Q: The target is a Bacillota protein, the RNA polymerase sigma factor 70 region 4 type 2 domain-containing protein: MVKGVRKQDFWVYDTYPCSKFSISVESIKVIIENEILYQALDMLSGKRLEIILLSYFVELTDKEIGKIMSIPKSSVQYNRNVALQQMRKMMEEYTKE

The binder is an antibody Fv that starts as: VH: EVQLVESGGGLVQPGGSLRLSCAASGLTFSNHQMRWVRQAPGKGLEWVSLISAFGVTLYADSVKGRFIISRHNSKNILYLQMNSLRAEDTAVYFCAREENINWKYVWGQGTAVTVSA VL: DIQLTQSPSFLSASVGDRVTITCRASQGILRYLAWYQQKPGRAPKLLIYAASNLQSGVPSRFSGSGSGTVFTLTISSLQPEDFATYYCQQDYDYPETFGQGTKLEIK

The predicted pose of the binder on its target:
Amino acid sequence: MVKGVRKQDFWVYDTYPCSKFSISVESIKVIIENEILYQALDMLSGKRLEIILLSYFVELTDKEIGKIMSIPKSSVQYNRNVALQQMRKMMEEYTKE
Amino acid sequence: EVQLVESGGGLVQPGGSLRLSCAASGLTFSNHQMRWVRQAPGKGLEWVSLISAFGVTLYADSVKGRFIISRHNSKNILYLQMNSLRAEDTAVYFCAREENINWKYVWGQGTAVTVSA
Amino acid sequence: DIQLTQSPSFLSASVGDRVTITCRASQGILRYLAWYQQKPGRAPKLLIYAASNLQSGVPSRFSGSGSGTVFTLTISSLQPEDFATYYCQQDYDYPETFGQGTKLEIK
């Protein structure tokens, strides 16, 4: 579920020595320290990754994202929903007991 | 430091099967996405398949249903089971380990597969 | 599928020359483009990622630029070891695809 992925799961220190990853989006550096979240993002295409980062880290609306990416708002919404579904599936597979 | 070594290539008849292996040394690949990319003789590169650290797979349409990517994390081995082989599957097959989301890959040297009657 | 078209397909140049190779995408792909160098019988080697970022260990004579649909790889002063085939590759949408390659030969 999208709401199960908290904003705090994305914040890390740049100098932290563990398996961290940084992504630049609209001049904002995003640090990924949560391994499950990193692996979920890693499965996304660049288009869908961009949409997820702009939506949840930069906190832009689907309309604003569509303007930046030069695609219709409806395409942003569709790809965001597909991306979240894929991420949920990946995160559930990791936590399978 | 990390080296990837592919093996299992060879000559096979159309409709046959072959299993490729990719062994990693120098560090674990259990936390890394792995993939196969192939190159037909005299042609460019073509992505074949990937597998996430946790076993989620994706395939090119040209191989979907015929190829199965898998991994054995404790042995640091990646596999590609190739079934129902066709002449157009003739290529050098490279394995690659993803360093991070931004396409940083470590590549093996490839193993040649020839599908010929 | 996103088609990448490289130009030129073949390029003949001398040591010391400035060389530019272009990759054109069939649709906008933002910055999701990489450049690879491949020598005969060898695996591809990453040069540039995210359109313009130089991979560690790659000489500074290599540079990448562009975004959207048109991208360039530039070698500012060609060296003997730079004669190879160069590929662009996108990871903006699945399936990831490669350009057809540009073979750079000694003049």
């Amino acid at each position: 579920m999208v709401k199960g992925v908290r904003k705090q799961d994305f914040w890390v220190y740049d100098t932290y020595p563990c398996s961290k990853f940084s992504i630049s989006v609209e001049s904002i550096k995003v640090i990924i320290e949560n391994e499950i979240l990193y692996q979920a993002l890693d499965m996304l295409s660049g288009k869908r990754l961009e949409i997820i980062l702009l939506s949840y880290f930069v906190e832009l609306t689907d309309k604003e994202i569509g303007k930046i990416m030069s695609i219709p708002k409806s395409s942003v919404q569709y790809n965001r929903n597909v991306a979240l579904q894929q991420m949920r599936k990946m995160m559930e597979e990791y936590t399978k007991e | 430091e990390v080296q990837l070594v592919e093996s299992g290539g060879g000559l096979v008849q159309p409709g046959g099967s072959l299993r490729l292996s990719c062994a990693a040394s120098g560090l674990t690949f259990s936390n890394h996405q792995m993939r196969w990319v192939r190159q037909a003789p005299g042609k460019g590169l073509e992505w074949v398949s990937l597998i996430s650290a946790f076993g989620v797979t994706l395939y090119a349409d040209s191989v979907k249903g015929r190829f199965i990517i898998s991994r054995h994390n404790s042995k640091n081995i990646l596999y590609l089971q190739m079934n129902s082989l066709r002449a157009e599957d003739t290529a050098v097959y490279f394995c690659a380990r993803e360093e991070n989301i931004n396409w940083k890959y470590v590549w093996g040297q490839g193993t040649a597969v020839t599908v010929s009657a | 599928d996103i088609q990448l078209t490289q130009s030129p397909s073949f390029l003949s140049a001398s040591v010391g020359d400035r060389v530019t190779i272009t990759c054109r995408a069939s649709q906008g792909i933002l910055r999701y483009l990489a450049w690879y160098q491949q020598k005969p019988g060898r695996a591809p080697k990453l040069l540039i990622y995210a359109a313009s970022n130089l991979q560690s260990g790659v000489p500074s004579r290599f540079s990448g630029s562009g975004s959207g649909t048109v991208f360039t790889l530039t070698i500012s002063s060609l060296q003997p070891e730079d004669f190879a085939t160069y590929y662009c590759q996108q990871d903006y949408d699945y399936p990831e695809t490669f350009g057809q390659g540009t073979k750079l030969e000694i003049k």

How does it sit?

A: Every structure and binding outcome here is a computer prediction, with nothing measured. Numbering is sequential along each chain. The heavy loops cover target Y38 through M43, with CDR-H2 also reaching target M90 and Y94. The light loops follow target M43 through E50.

Q: Round 1 is heavy F54K, replacing a ring that rests on target Q39, M90 and Y94. What happens?

A: The calculation strongly disfavors it. No reliable pose emerges, so contacts cannot explain why. The start remains the parent sequence, which changes only when a variant is favored.

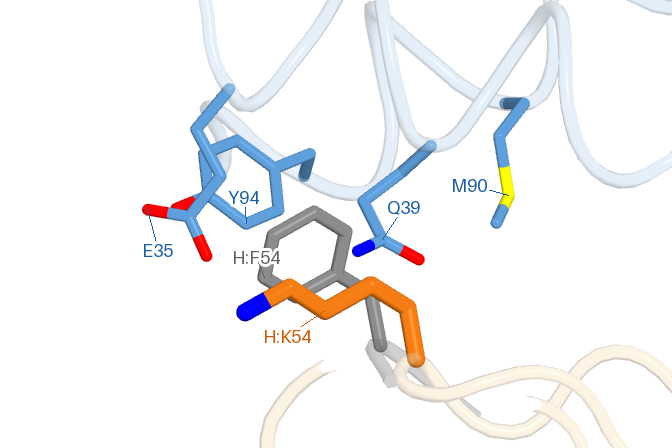
Heavy F54K, old side chain gray and new orange, with target E35, Q39, M90 and Y94 in blue. Dashes in these pictures mark polar contacts in a single prediction; some don't hold up in repeat predictions, and the text doesn't count them.

Q: Heavy A53 touches target Q39. What about A53I?

A: It is disfavored. Isoleucine still meets Q39, but the pose shifts, and heavy N31 and F54 lose that residue. The branched side chain may be too bulky here.

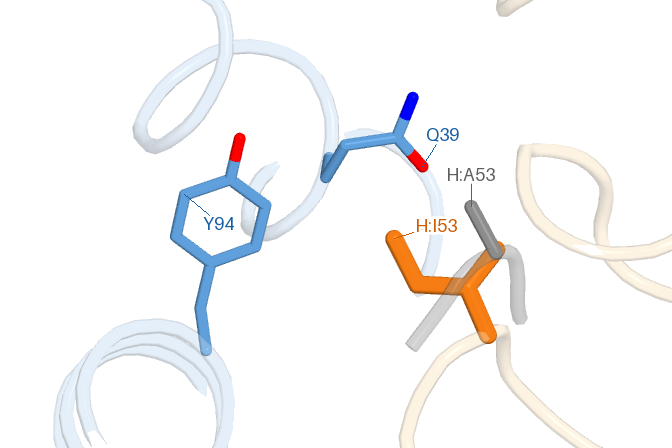
Heavy A53I with target Q39 and Y94.

Q: Round 3 pairs heavy N31L with light R31M. The asparagine's backbone hydrogen-bonds to target Q39, and the arginine forms a salt bridge with target E50. The result?

A: The calculation disfavors the pair. In a shifted pose, leucine keeps the backbone bond and meets target E35, while methionine hardly reaches E50. Losing the salt bridge is a plausible cost, though neither mutation is isolated.

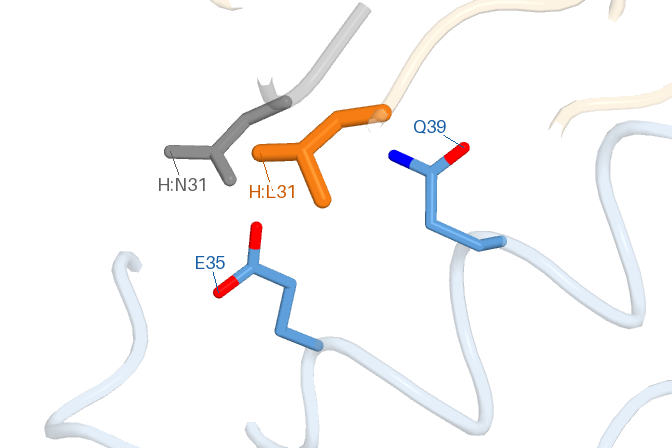
Heavy N31L with target E35 and Q39.

Q: And heavy V56N with light Y32R? The valine lies against target M43 and M90, while the tyrosine contacts and hydrogen-bonds to target G46 and E50.

A: This pair is favored and becomes the parent sequence. Asparagine keeps both methionine contacts, arginine stays against G46 and forms a salt bridge with E50, and heavy I101 gains target L49. Charge pairing may drive the gain, but either mutation could contribute.

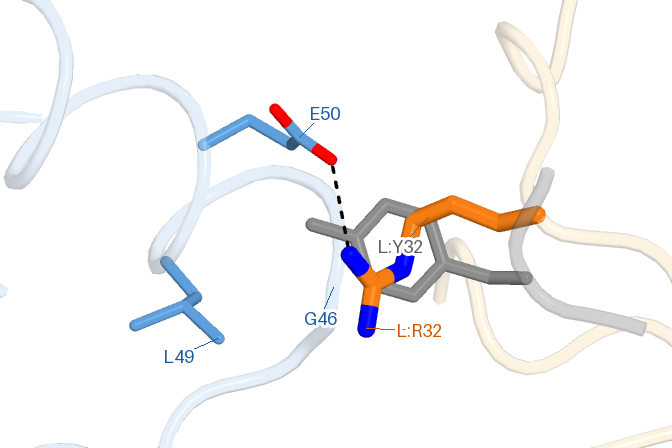
Light Y32R with target G46, L49 and E50.

Q: Round 5 makes heavy A53P and E98S. The alanine touches target Q39, and the glutamate sits near the like charge of target D42. How do they fare?

A: The calculation is about neutral, so the parent sequence stays. Proline contacts target M43, and serine only grazes D42. CDR-H3 gains backbone hydrogen bonds to D42, but heavy Q33 loses its bond there. Any relief of repulsion may be offset by such losses.

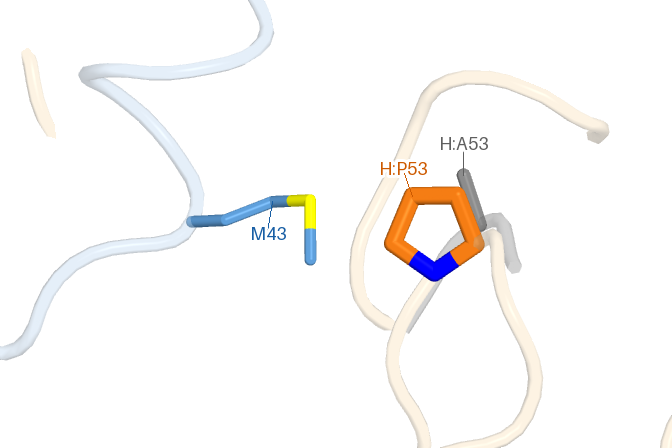
Heavy A53P with target M43, the old binder laid onto the new pose.

Q: What about light Y92P and Y94K? Light Y92 bonds backbone to backbone with target G46 and K47 and touches K47 and M69. Light Y94 bonds to the target M43 backbone and rests on L44 and S45.

A: They are strongly disfavored, with no dependable pose. Proline lacks a backbone NH and restricts loop shape, so it may disrupt the pairing, though the lysine could also be responsible.

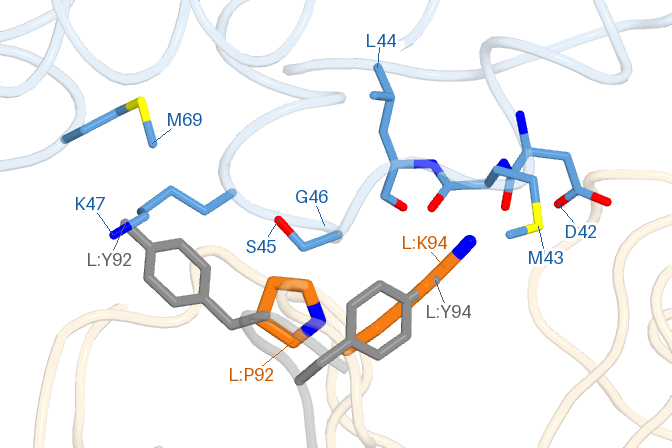
Light Y92P and Y94K, laid onto the earlier pose, with target D42 through K47 and M69.

Q: Round 7 combines heavy N31D and S52T, where the old residues meet target Q39 and M43 respectively. What follows?

A: The calculation disfavors them. Both contacts persist, and aspartate forms a salt bridge with target K20, but it also sits near target E35. Heavy L50 loses M43. Repulsion or disturbed packing may outweigh the new bridge.

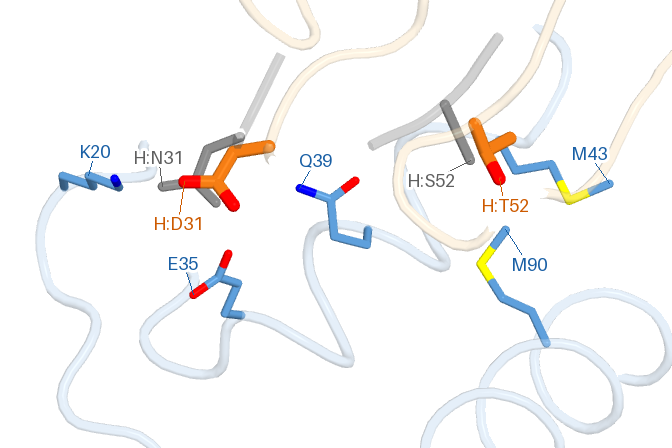
Heavy N31D and S52T with target K20, E35, Q39, M43 and M90.

Q: And heavy S52N alone, replacing that serine against target M43?

A: It is favored and joins the parent sequence. Asparagine keeps M43 and hydrogen-bonds to the backbone of target Q39, while the heavy A53 backbone also gains a bond to Q39. The amide seems to have the reach to fasten CDR-H2 to this helix.

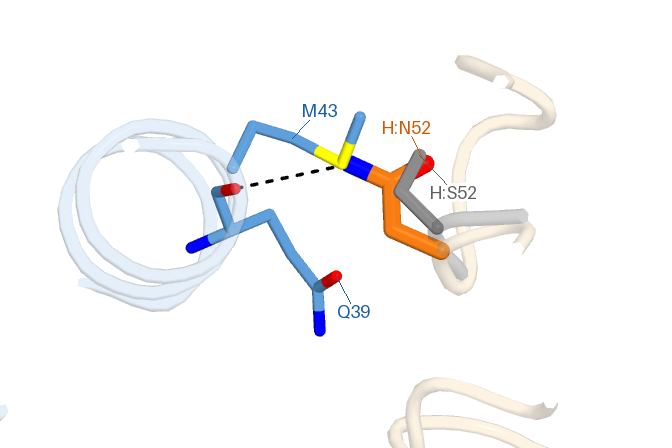
Heavy S52N with target Q39 and M43.

Q: Round 9 pairs heavy N52S, at that contact with target Q39 and M43, with light D93E, where aspartate just brushes target S45. The outcome?

A: The variant is disfavored. Glutamate gains a salt bridge with target K47, but serine scarcely meets M43, and both recently gained bonds to Q39 vanish. The bridge apparently cannot compensate.

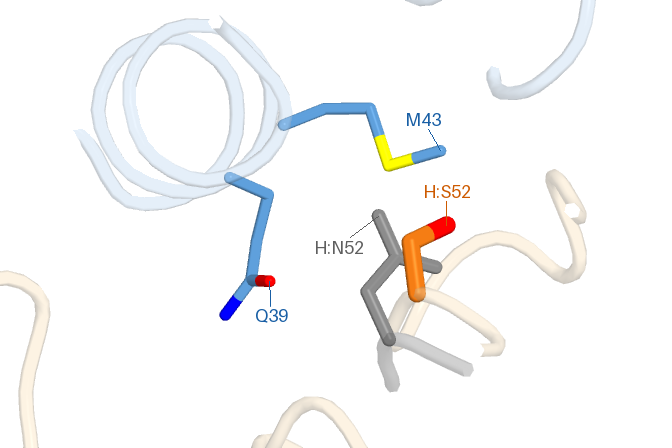
Heavy N52S with target Q39 and M43.

Q: What about heavy L50Y with N52T? Both old residues contact target M43, and the asparagine bonds to target Q39.

A: The calculation disfavors this heavily. The pose moves, and threonine keeps M43 without the Q39 bond. Tyrosine hardly touches M43, and heavy N56 and L58 lose it. Crowding around the methionine is a possible cause.

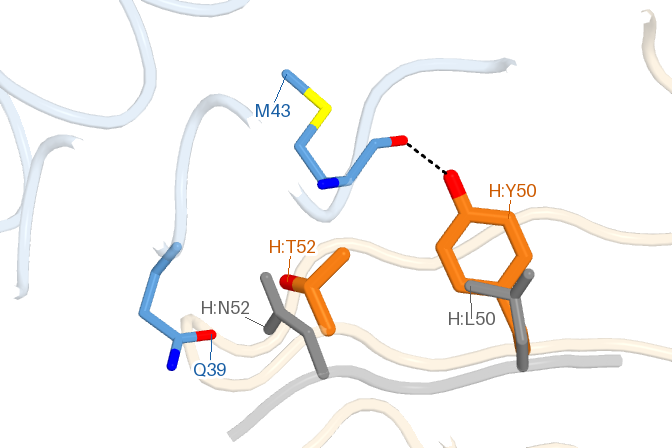
Heavy N52T and L50Y with target Q39 and M43.

Q: Round 11 makes light D93P and Y94M. The aspartate grazes target S45, while the tyrosine bonds to the target M43 backbone and lies on L44 and S45. How does that go?

A: It is disfavored by a wide margin and yields no trustworthy pose. As in round 6, a proline enters CDR-L3 and light Y94 loses its hydroxyl and ring, so either change might be the cause.

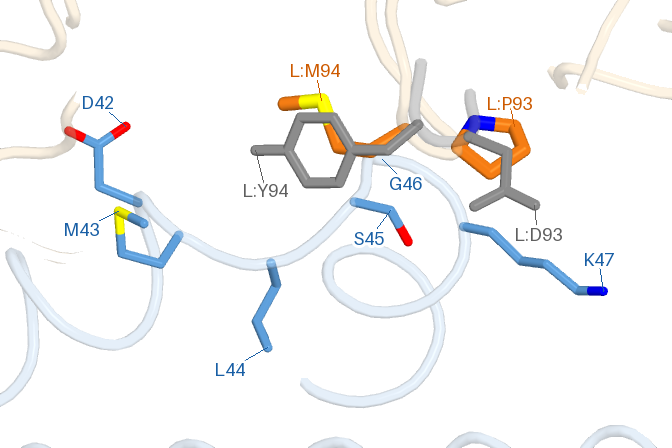
Light Y94M and D93P, laid onto the earlier pose, with target D42 through K47.

Q: What does heavy L50Y do alone, replacing the leucine against target M43?

A: It is strongly disfavored. Tyrosine makes little contact with M43, the pose shifts, and heavy N52 and A53 lose their bonds to target Q39. This mutation suffices for a large drop, probably because the ring does not fit the leucine's space.

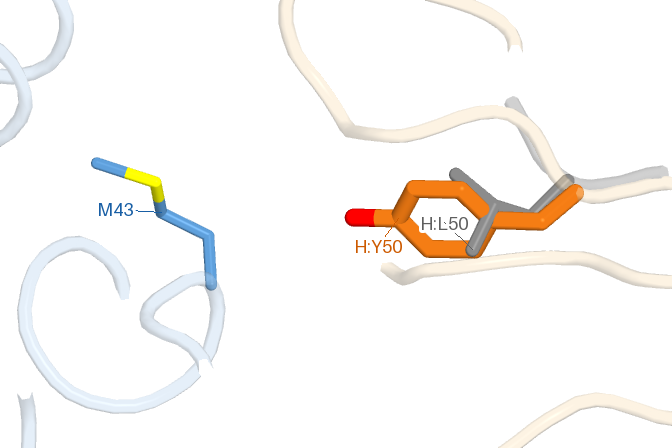
Heavy L50Y with target M43, the old binder laid onto the new pose.

Q: Round 13 combines heavy F54K with light L30Y. The phenylalanine now touches target I36, Q39 and Y94, and the leucine touches target E50 and M69. What happens?

A: The calculation favors the pair, and both enter the parent sequence. Lysine keeps Q39 and Y94 and adds a salt bridge with target E97. Tyrosine keeps the leucine's contacts, reaches target I68 and hydrogen-bonds to target E26. Heavy N52 and N56 also gain bonds to target Y94. Since F54K alone is strongly disfavored in round 1, its effect may depend on light Y30 or the mutations adopted in between.

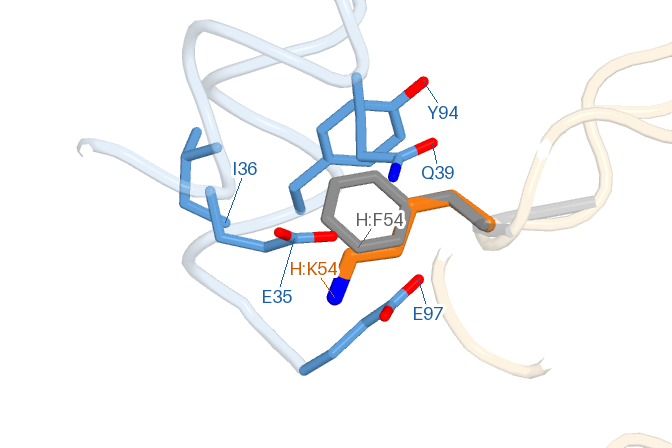
Heavy F54K with target E35, I36, Q39, Y94 and E97.

Q: Heavy L58 also rests on target M43. What about L58F?

A: That is disfavored. The ring finds no stable target contact, the pose shifts, and heavy L50 loses M43 too. Extra bulk likely disturbs the fit around the methionine.

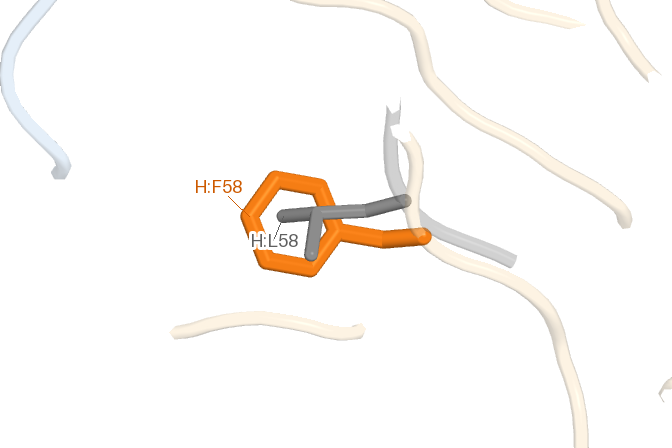
Heavy L58F, the old binder laid onto the new pose, with no target residue close enough to draw.

Q: Round 15 pairs heavy N52S with light R31S. The asparagine touches target M43 and bonds to Q39 and Y94. The arginine bonds to the target S24 backbone and pairs with E50. The result?

A: The calculation sharply disfavors them and gives no reliable pose. Serine is probably too short to replace these polar links, though each mutation's share is unknown.

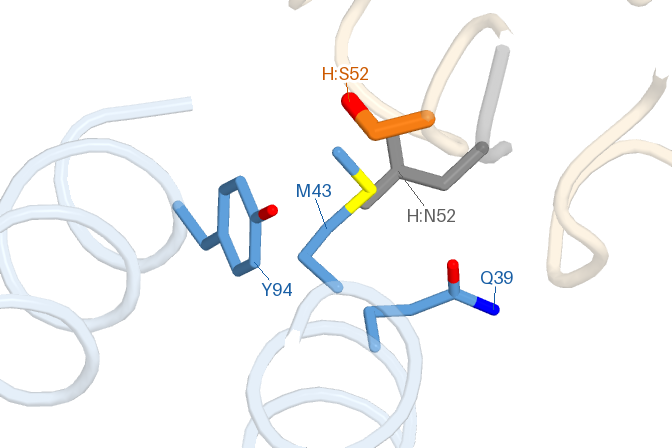
Heavy N52S, laid onto the earlier pose, with target Q39, M43 and Y94.

Q: And heavy L58V with light Y30N? The leucine meets target M43, while the tyrosine bonds to target E26 and covers E50, I68 and M69.

A: This pair is disfavored. Valine only skims M43. Asparagine hydrogen-bonds to E50 but gives up the ring's other contacts, and light R31 loses target S24 and E50. Both smaller side chains may leave the interface underfilled.

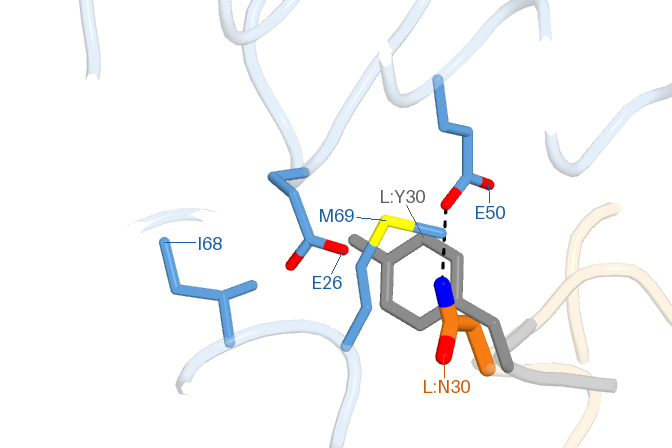
Light Y30N with target E26, E50, I68 and M69.

Q: Which design comes out best overall?

A: The round 13 design, carrying heavy S52N, F54K and V56N with light L30Y and Y32R. It is strongly favored over the start, with a confidently predicted interface: VH: EVQLVESGGGLVQPGGSLRLSCAASGLTFSNHQMRWVRQAPGKGLEWVSLINAKGNTLYADSVKGRFIISRHNSKNILYLQMNSLRAEDTAVYFCAREENINWKYVWGQGTAVTVSA VL: DIQLTQSPSFLSASVGDRVTITCRASQGIYRRLAWYQQKPGRAPKLLIYAASNLQSGVPSRFSGSGSGTVFTLTISSLQPEDFATYYCQQDYDYPETFGQGTKLEIK

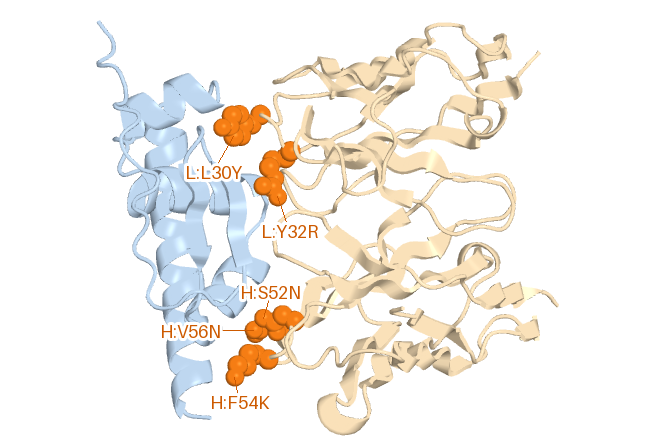
The whole final complex, target pale blue and binder pale orange, with side chains that differ from the start as orange spheres.

Q: What does this target want from a binder?

A: The predictions favor a close fit around target M43, with leucines at heavy 50 and 58 and asparagines at heavy 52 and 56, which between them hydrogen-bond to target Q39 and Y94. Heavy I101 supplies nonpolar packing against target Y38, L41 and L49. Around target E50, they favor arginines at light 31 and 32 and a tyrosine at light 30. Lysine at heavy 54 can reach target E97, but is favored only in combination, and the gains at heavy 56 and light 30 and 32 also come from paired mutations.

They disfavor aromatic rings at heavy 50 or 58, isoleucine at heavy 53, and the pairs that remove heavy N52 or light R31. They also favor leaving CDR-L3 intact along target M43 through K47, with light Y92 and Y94 in place and no added proline.